Side chains at the interface of a minibinder and YpeA

A lone tryptophan sits in a loop at our site, with a proline beside it and many acidic residues in the surrounding surface. The target is the acetyltransferase YpeA from Escherichia coli, and the binder is a helical minibinder of 63 residues. Nothing here is measured in a lab: every structure is predicted, and every effect is judged from the computed quality of the interface.

The target sequence: MEIRVFRQEDFEEVITLWERCDLLRPWNDPEMDIERKMNHDVSLFLVAEVNGDVVGTVMGGYDGHRGSAYYLGVHPEFRGRGIANALLNRLEKKLIARGCPKIQINVPEDNDMVLGMYERLGYEHADVLSLGKRLIEDEEY

The starting design: MPLTKEQRGYLHQFLKRLRRSEKGQAFIERQRAAAPSEEAFQQTMYAAYLIYRENGKAFLARL

The predicted pose of the binder on its target:
Amino acid sequence: MEIRVFRQEDFEEVITLWERCDLLRPWNDPEMDIERKMNHDVSLFLVAEVNGDVVGTVMGGYDGHRGSAYYLGVHPEFRGRGIANALLNRLEKKLIARGCPKIQINVPEDNDMVLGMYERLGYEHADVLSLGKRLIEDEEY
Amino acid sequence: MPLTKEQRGYLHQFLKRLRRSEKGQAFIERQRAAAPSEEAFQQTMYAAYLIYRENGKAFLARL
């Protein structure tokens, strides 16, 4: 298994992986999410590769204050091998190397399995409200 | 039976994704030409989406 930075040639494979991982909803635009990430800073957008296939991702970020992680997913046939842990550990090391003191993530309230994984990795509940505002509207369908 | 709003959303993104390549565009045109109605086309393409979702890279290679 190799963990590396996302490359343009991974584009289709990553999106099909996200579909396979049930990470996408009808209002998502993953192609645009990747394009925005590439135009901003791709260095923390990591993929896990096994035998030439992309089997896991994490879209990591650092905004100069906090680290972030989005689109964490592992192909169902490759789960249970510590790939998600390896992706997060690599991201954390890259963030530490940049002097980032803390990573923050959002987990849906009803996803106890994912919450449990993060807790085992040392992530703690933040006693704050998370508020969001849509700035660019989703496409209609 | 018509697709639900949610299913149409997934279909919309799938069609948009297919249109990014010549092979995907050709696949859409073949299925549209074979469909007796817009509803039949949508049902066929949603079924294709479910196969794509399960098989990903392998599906795209066979277009």

At the start, the binder's first helix lays Tyr10 and Gln13 against the target loop around Pro26 and Trp27, while its His12, Lys16, Arg17 and Arg20 reach acidic side chains. The third and fourth helices meet the target mainly along the stretch from Glu12 to Asp22. Each mutant is made from, and compared with, the best design so far, which we'll call the working design.

We begin with G9V, which scores below the working design. The binder's Gly9, in the first helix, only grazes the target's Pro26 and Tyr141. With valine there, the binder has no reliable predicted placement, so we have no new contacts to read. Perhaps this spot favors having no side chain at all. We keep the glycine.

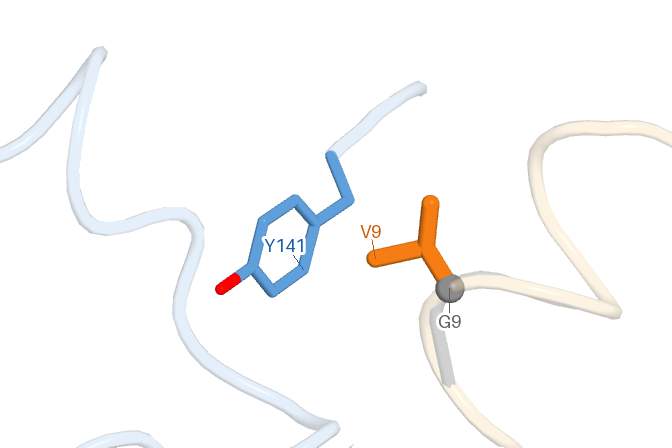
G9V beside target Tyr141, with the old binder laid onto the new pose, the old side chain in gray, the new one in orange and the target in blue. Only one of the repeated predictions is pictured each time, with dashes for its possible hydrogen bonds; the text counts only contacts that most of the models share.

Next, R20Y is paired with E54D, and the mutant ranks lower. The binder's Arg20 lies against the target's Phe11 and Glu31 and forms a salt bridge with Glu35. Its Glu54, in the third helix, pairs with the target's own Arg20. Tyrosine removes a positive charge and aspartate shortens a reach, so either could be costly, but the mutant's pose is uncertain and we cannot separate them. Neither is kept.

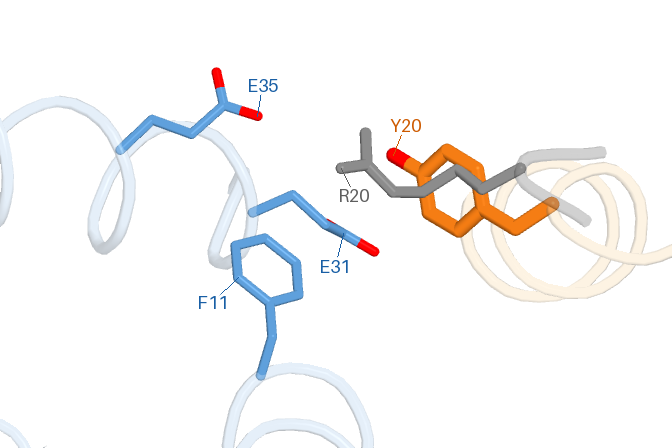
R20Y on the binder, with target Phe11, Glu31 and Glu35.

For E6D, the predicted effect is positive. Early in the binder's first helix, Glu6 hardly meets the target's Pro26, whereas Asp6 rests against the ring. The binder's Tyr10 also gains a hydrogen bond to the backbone of target Leu24. The charge is unchanged, so the shorter side chain may simply let helix and loop settle together. E6D joins the working design.

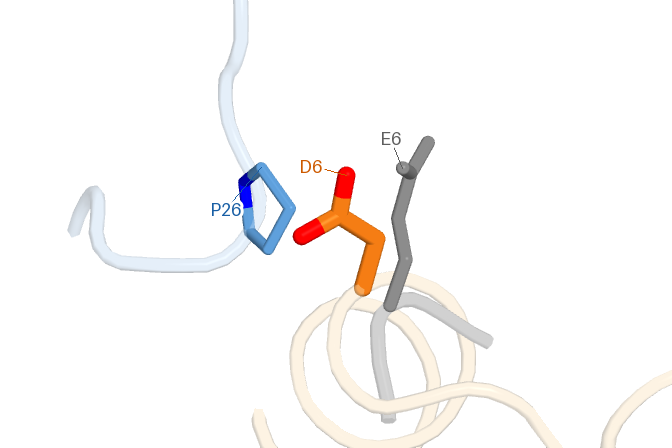
E6D on the binder, next to target Pro26.

Now take Y49R, which outperforms the working design in silico. In the binder's third helix, Tyr49 leans on the target's Glu19 and hydrogen bonds to it. Arg49 makes a salt bridge there instead, and a full positive charge plausibly suits that carboxylate better than a neutral hydroxyl. Elsewhere, binder Gln13 gains hydrogen bonds to the backbone of target Arg25 and Pro26, while binder Arg17 loses some packing against target Glu31. We carry Y49R forward.

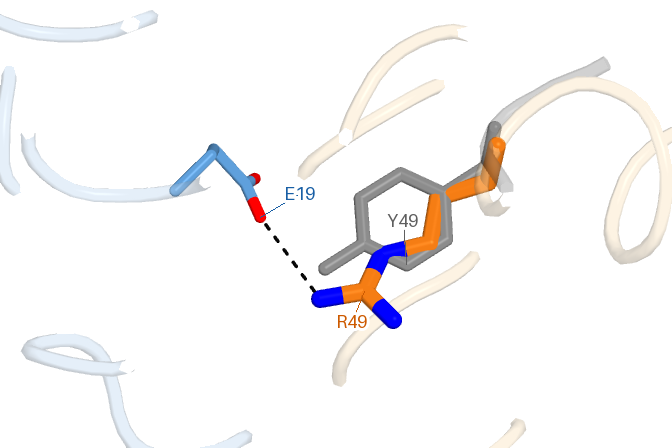
Y49R on the binder, next to target Glu19.

With R17L and R19E together, computed binding stays about level. The binder's Arg17 touches the target's Ile15 and pairs with Glu19 and Glu31. Leucine gives up those salt bridges but sits against target Glu12 and Ile15, with a backbone hydrogen bond to Glu31. Binder position 19 has no lasting contact in either form.

Other residues adjust. The binder's Arg20 picks up a salt bridge to target Glu31, its Gln13 meets target Pro30, and its Tyr52 hydrogen bonds to target Thr16, while its Glu54 lets go of target Arg20. Gains and losses may roughly cancel. The working design stays as it is.

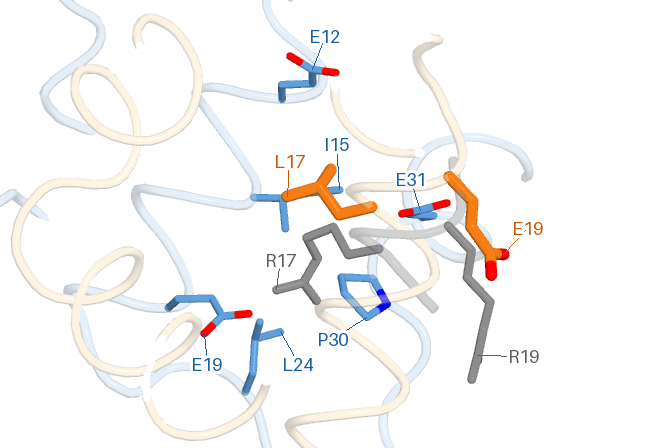
R17L and R19E on the binder, with target Glu12, Ile15, Glu19, Leu24, Pro30 and Glu31.

R19E on its own scores about the same as the working design. Neither arginine nor glutamate at this first-helix position engages the target steadily, which may be why reversing the charge matters so little. The salt bridge from binder Glu54 to target Arg20 disappears at no evident cost. This mutant is set aside.

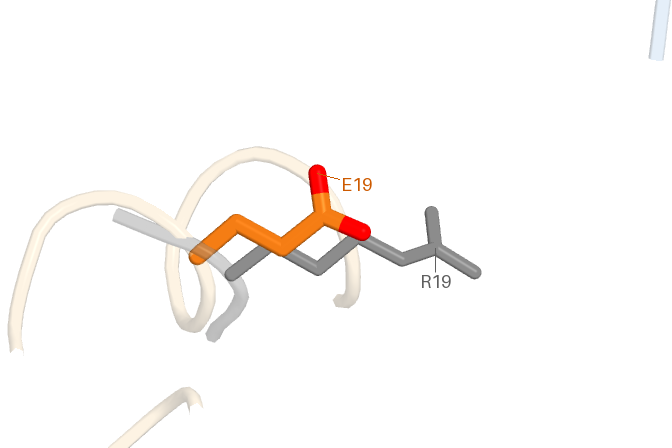
R19E on the binder, with no target residue near enough to draw.

With Y10L, computed binding goes down sharply. The binder's Tyr10 spreads across the target's Leu24, Arg25 and Pro26 and hydrogen bonds to the Leu24 backbone. Leucine is hydrophobic too, but it has neither the flat ring nor the hydroxyl, and the prediction no longer settles on a trustworthy complex. The loop probably needs one or both of those features, so tyrosine stays.

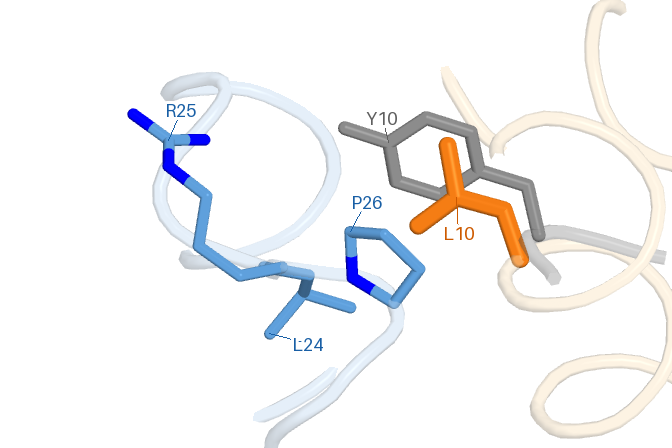
Y10L on the binder, with target Leu24, Arg25 and Pro26.

The mutant combining R8V and Y10V ranks far lower. In the first helix, binder Arg8 only brushes target Tyr141, while Tyr10 makes the loop contacts we have just seen. The mutant cannot be placed with confidence. Given Y10L, losing the tyrosine is the likelier cause, although R8V is not tested alone. Both mutations are dropped.

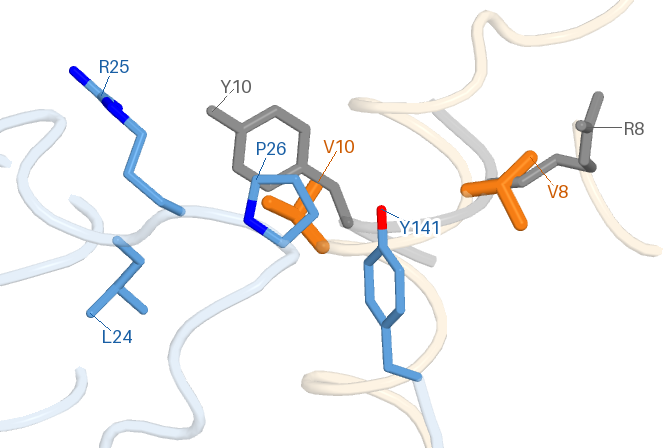
Y10V and R8V on the binder, with target Leu24, Arg25, Pro26 and Tyr141.

Next comes R19E with Q25R, and this mutant scores far above the working design. Neither binder position 19 nor position 25, in the second helix, holds a stable contact with the target before or after, so the contacts do not explain the gain. Since R19E alone changes little, the comparison points to Q25R, whether by itself or in partnership with the new glutamate. Both mutations enter the working design.

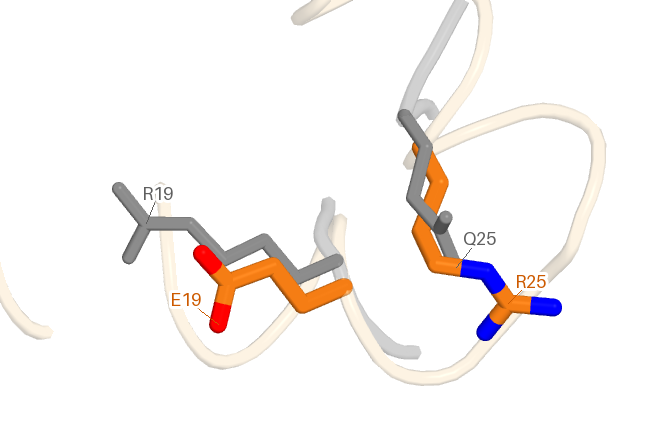
R19E and Q25R on the binder, with no target residue close enough to show.

For Q13F, the predicted effect is strongly negative. The binder's Gln13 hydrogen bonds to the backbone of the target's Arg25, Pro26 and Asn28. Phenylalanine instead presses against target Trp27, Asn28, Asp29 and Glu139. Nearby contacts shift too: the salt bridge to target Glu31 passes from binder Arg17 to binder Arg20, which leaves target Phe11. A ring cannot offer an amide's hydrogen bonds, and its packing, even against the tryptophan, seems a poor exchange. Glutamine remains.

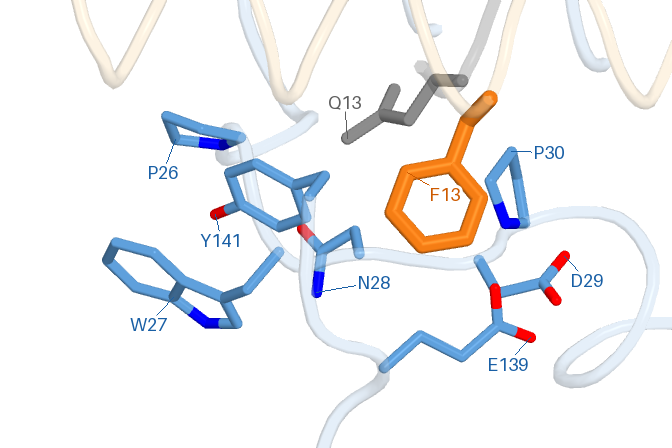
Q13F on the binder, with the target loop from Pro26 to Pro30, plus Glu139 and Tyr141.

K57V, in the fourth helix, underperforms in silico by a wide margin. The binder's Lys57 forms salt bridges with the target's Glu13 and Asp53. Valine makes only nonpolar contact with target Glu12 and Glu13. Elsewhere, binder Arg53 gains a hydrogen bond to the backbone of target Glu19, and binder Glu54 loses its backbone hydrogen bond with target Arg20. This acidic patch apparently prefers a long, positive side chain, and we keep the lysine.

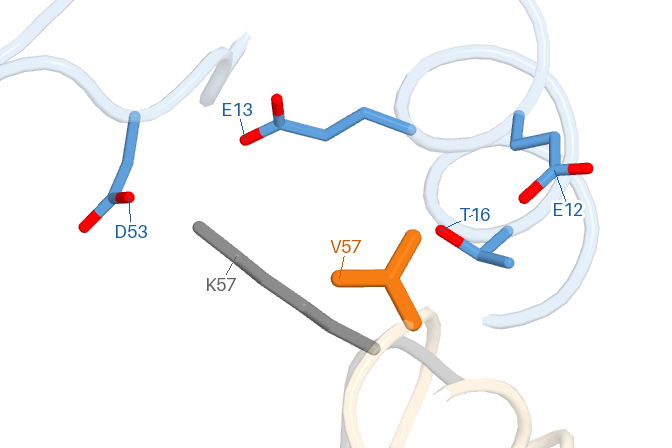
K57V on the binder, with target Glu12, Glu13, Thr16 and Asp53.

Put D6W and G9Y together, and the mutant scores far below the working design. The binder's Asp6 rests on target Pro26, and its Gly9 skims target Pro26 and Tyr141. Large aromatic rings could crowd the approach of helix to loop, but there is no dependable pose to confirm that or to divide the blame. Neither mutation is retained.

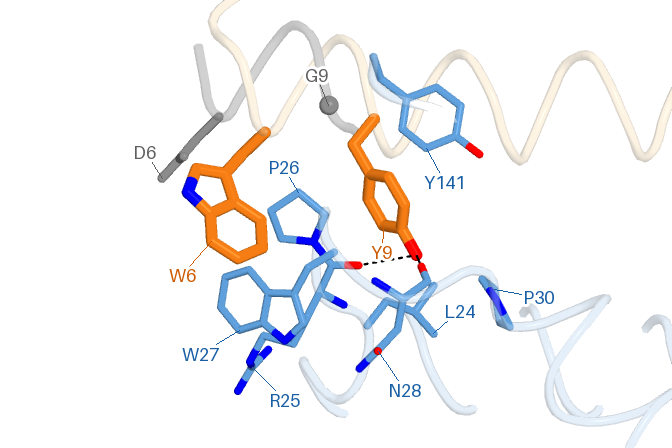
G9Y and D6W on the binder, with target Leu24 through Asn28, Pro30 and Tyr141.

Q13R with L60V ranks much lower. Binder Gln13 holds the loop backbone, and Leu60, in the fourth helix, lies against target Glu12. The mutant's placement is too uncertain to interpret. Arginine can donate hydrogen bonds, but it is longer than glutamine, so this result and Q13F both fit a need for glutamine's particular shape and chemistry. The shorter valine may also contribute. The working design is unchanged.

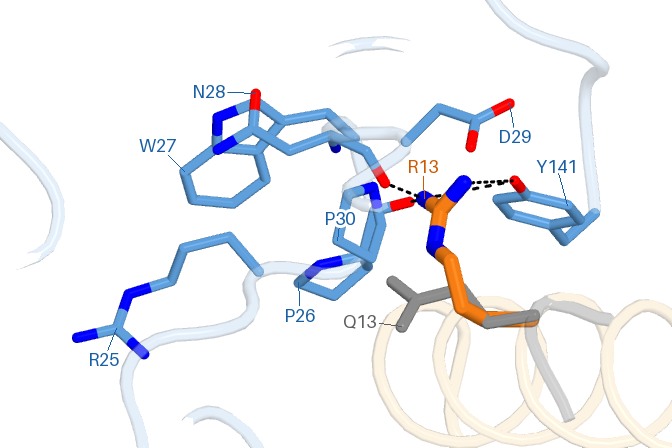
Q13R on the binder, with target Arg25 through Pro30 and Tyr141.

With G9A, computed binding goes down steeply. Where the binder's glycine scarcely reaches the target's Pro26 and Tyr141, alanine makes firm contact with both, and binder His12 and Lys16 gain contacts with target Glu140. But binder Asp6 comes off target Pro26, and the hydrogen bonds from binder Tyr10 to target Leu24 and from binder His12 to target Glu139 are lost. Even a methyl group appears to nudge the helix out of place. Valine's milder penalty, in an earlier design, cautions against assuming that the cost grows with size. Glycine stays.

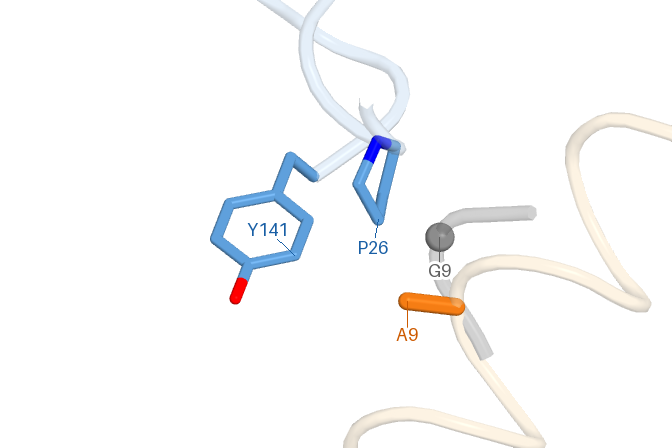
G9A on the binder, with target Pro26 and Tyr141.

The best design overall therefore carries E6D, R19E, Q25R and Y49R. It ranks far higher than the starting design, and its interface is predicted with confidence.

The final sequence: MPLTKDQRGYLHQFLKRLERSEKGRAFIERQRAAAPSEEAFQQTMYAARLIYRENGKAFLARL

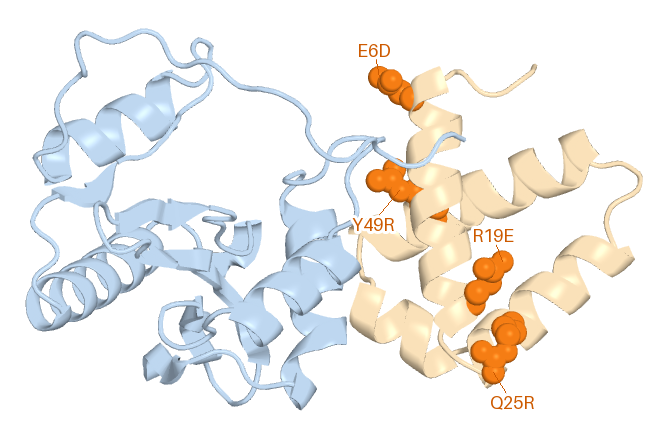
The whole final complex, with the target in pale blue, the binder in pale orange and the side chains that differ from the start as orange spheres.

So what does this target want from a binder? At the loop around the target's Pro26, the predictions favor a close fit from the binder's first helix: a short aspartate at position 6, glycine at 9, tyrosine at 10 for packing and a hydrogen bond, and glutamine at 13 to engage the loop backbone. Beside them, binder His12 meets the target's Glu139 and Tyr141.

Around that loop, the predictions favor positive side chains facing the target's acids. Binder Lys16 pairs with target Asp29 and Glu139, binder Arg20 with target Glu35, binder Arg49 with target Glu19, binder Arg53 with target Asp22, and binder Lys57 with target Glu13 and Asp53. Single mutations support this most directly at positions 49 and 57, while position 17 tolerates leucine in place of arginine. The binder's Tyr52 and Leu60 add packing, and its Glu19 and Arg25 are favored together for reasons the contacts do not reveal.

The predictions argue against adding a side chain at binder position 9, making position 10 aliphatic, enlarging position 13, or trading the charge at 57 for a small hydrophobic group. On this surface, be wary of new packing that comes at the cost of hydrogen bonds to the loop backbone.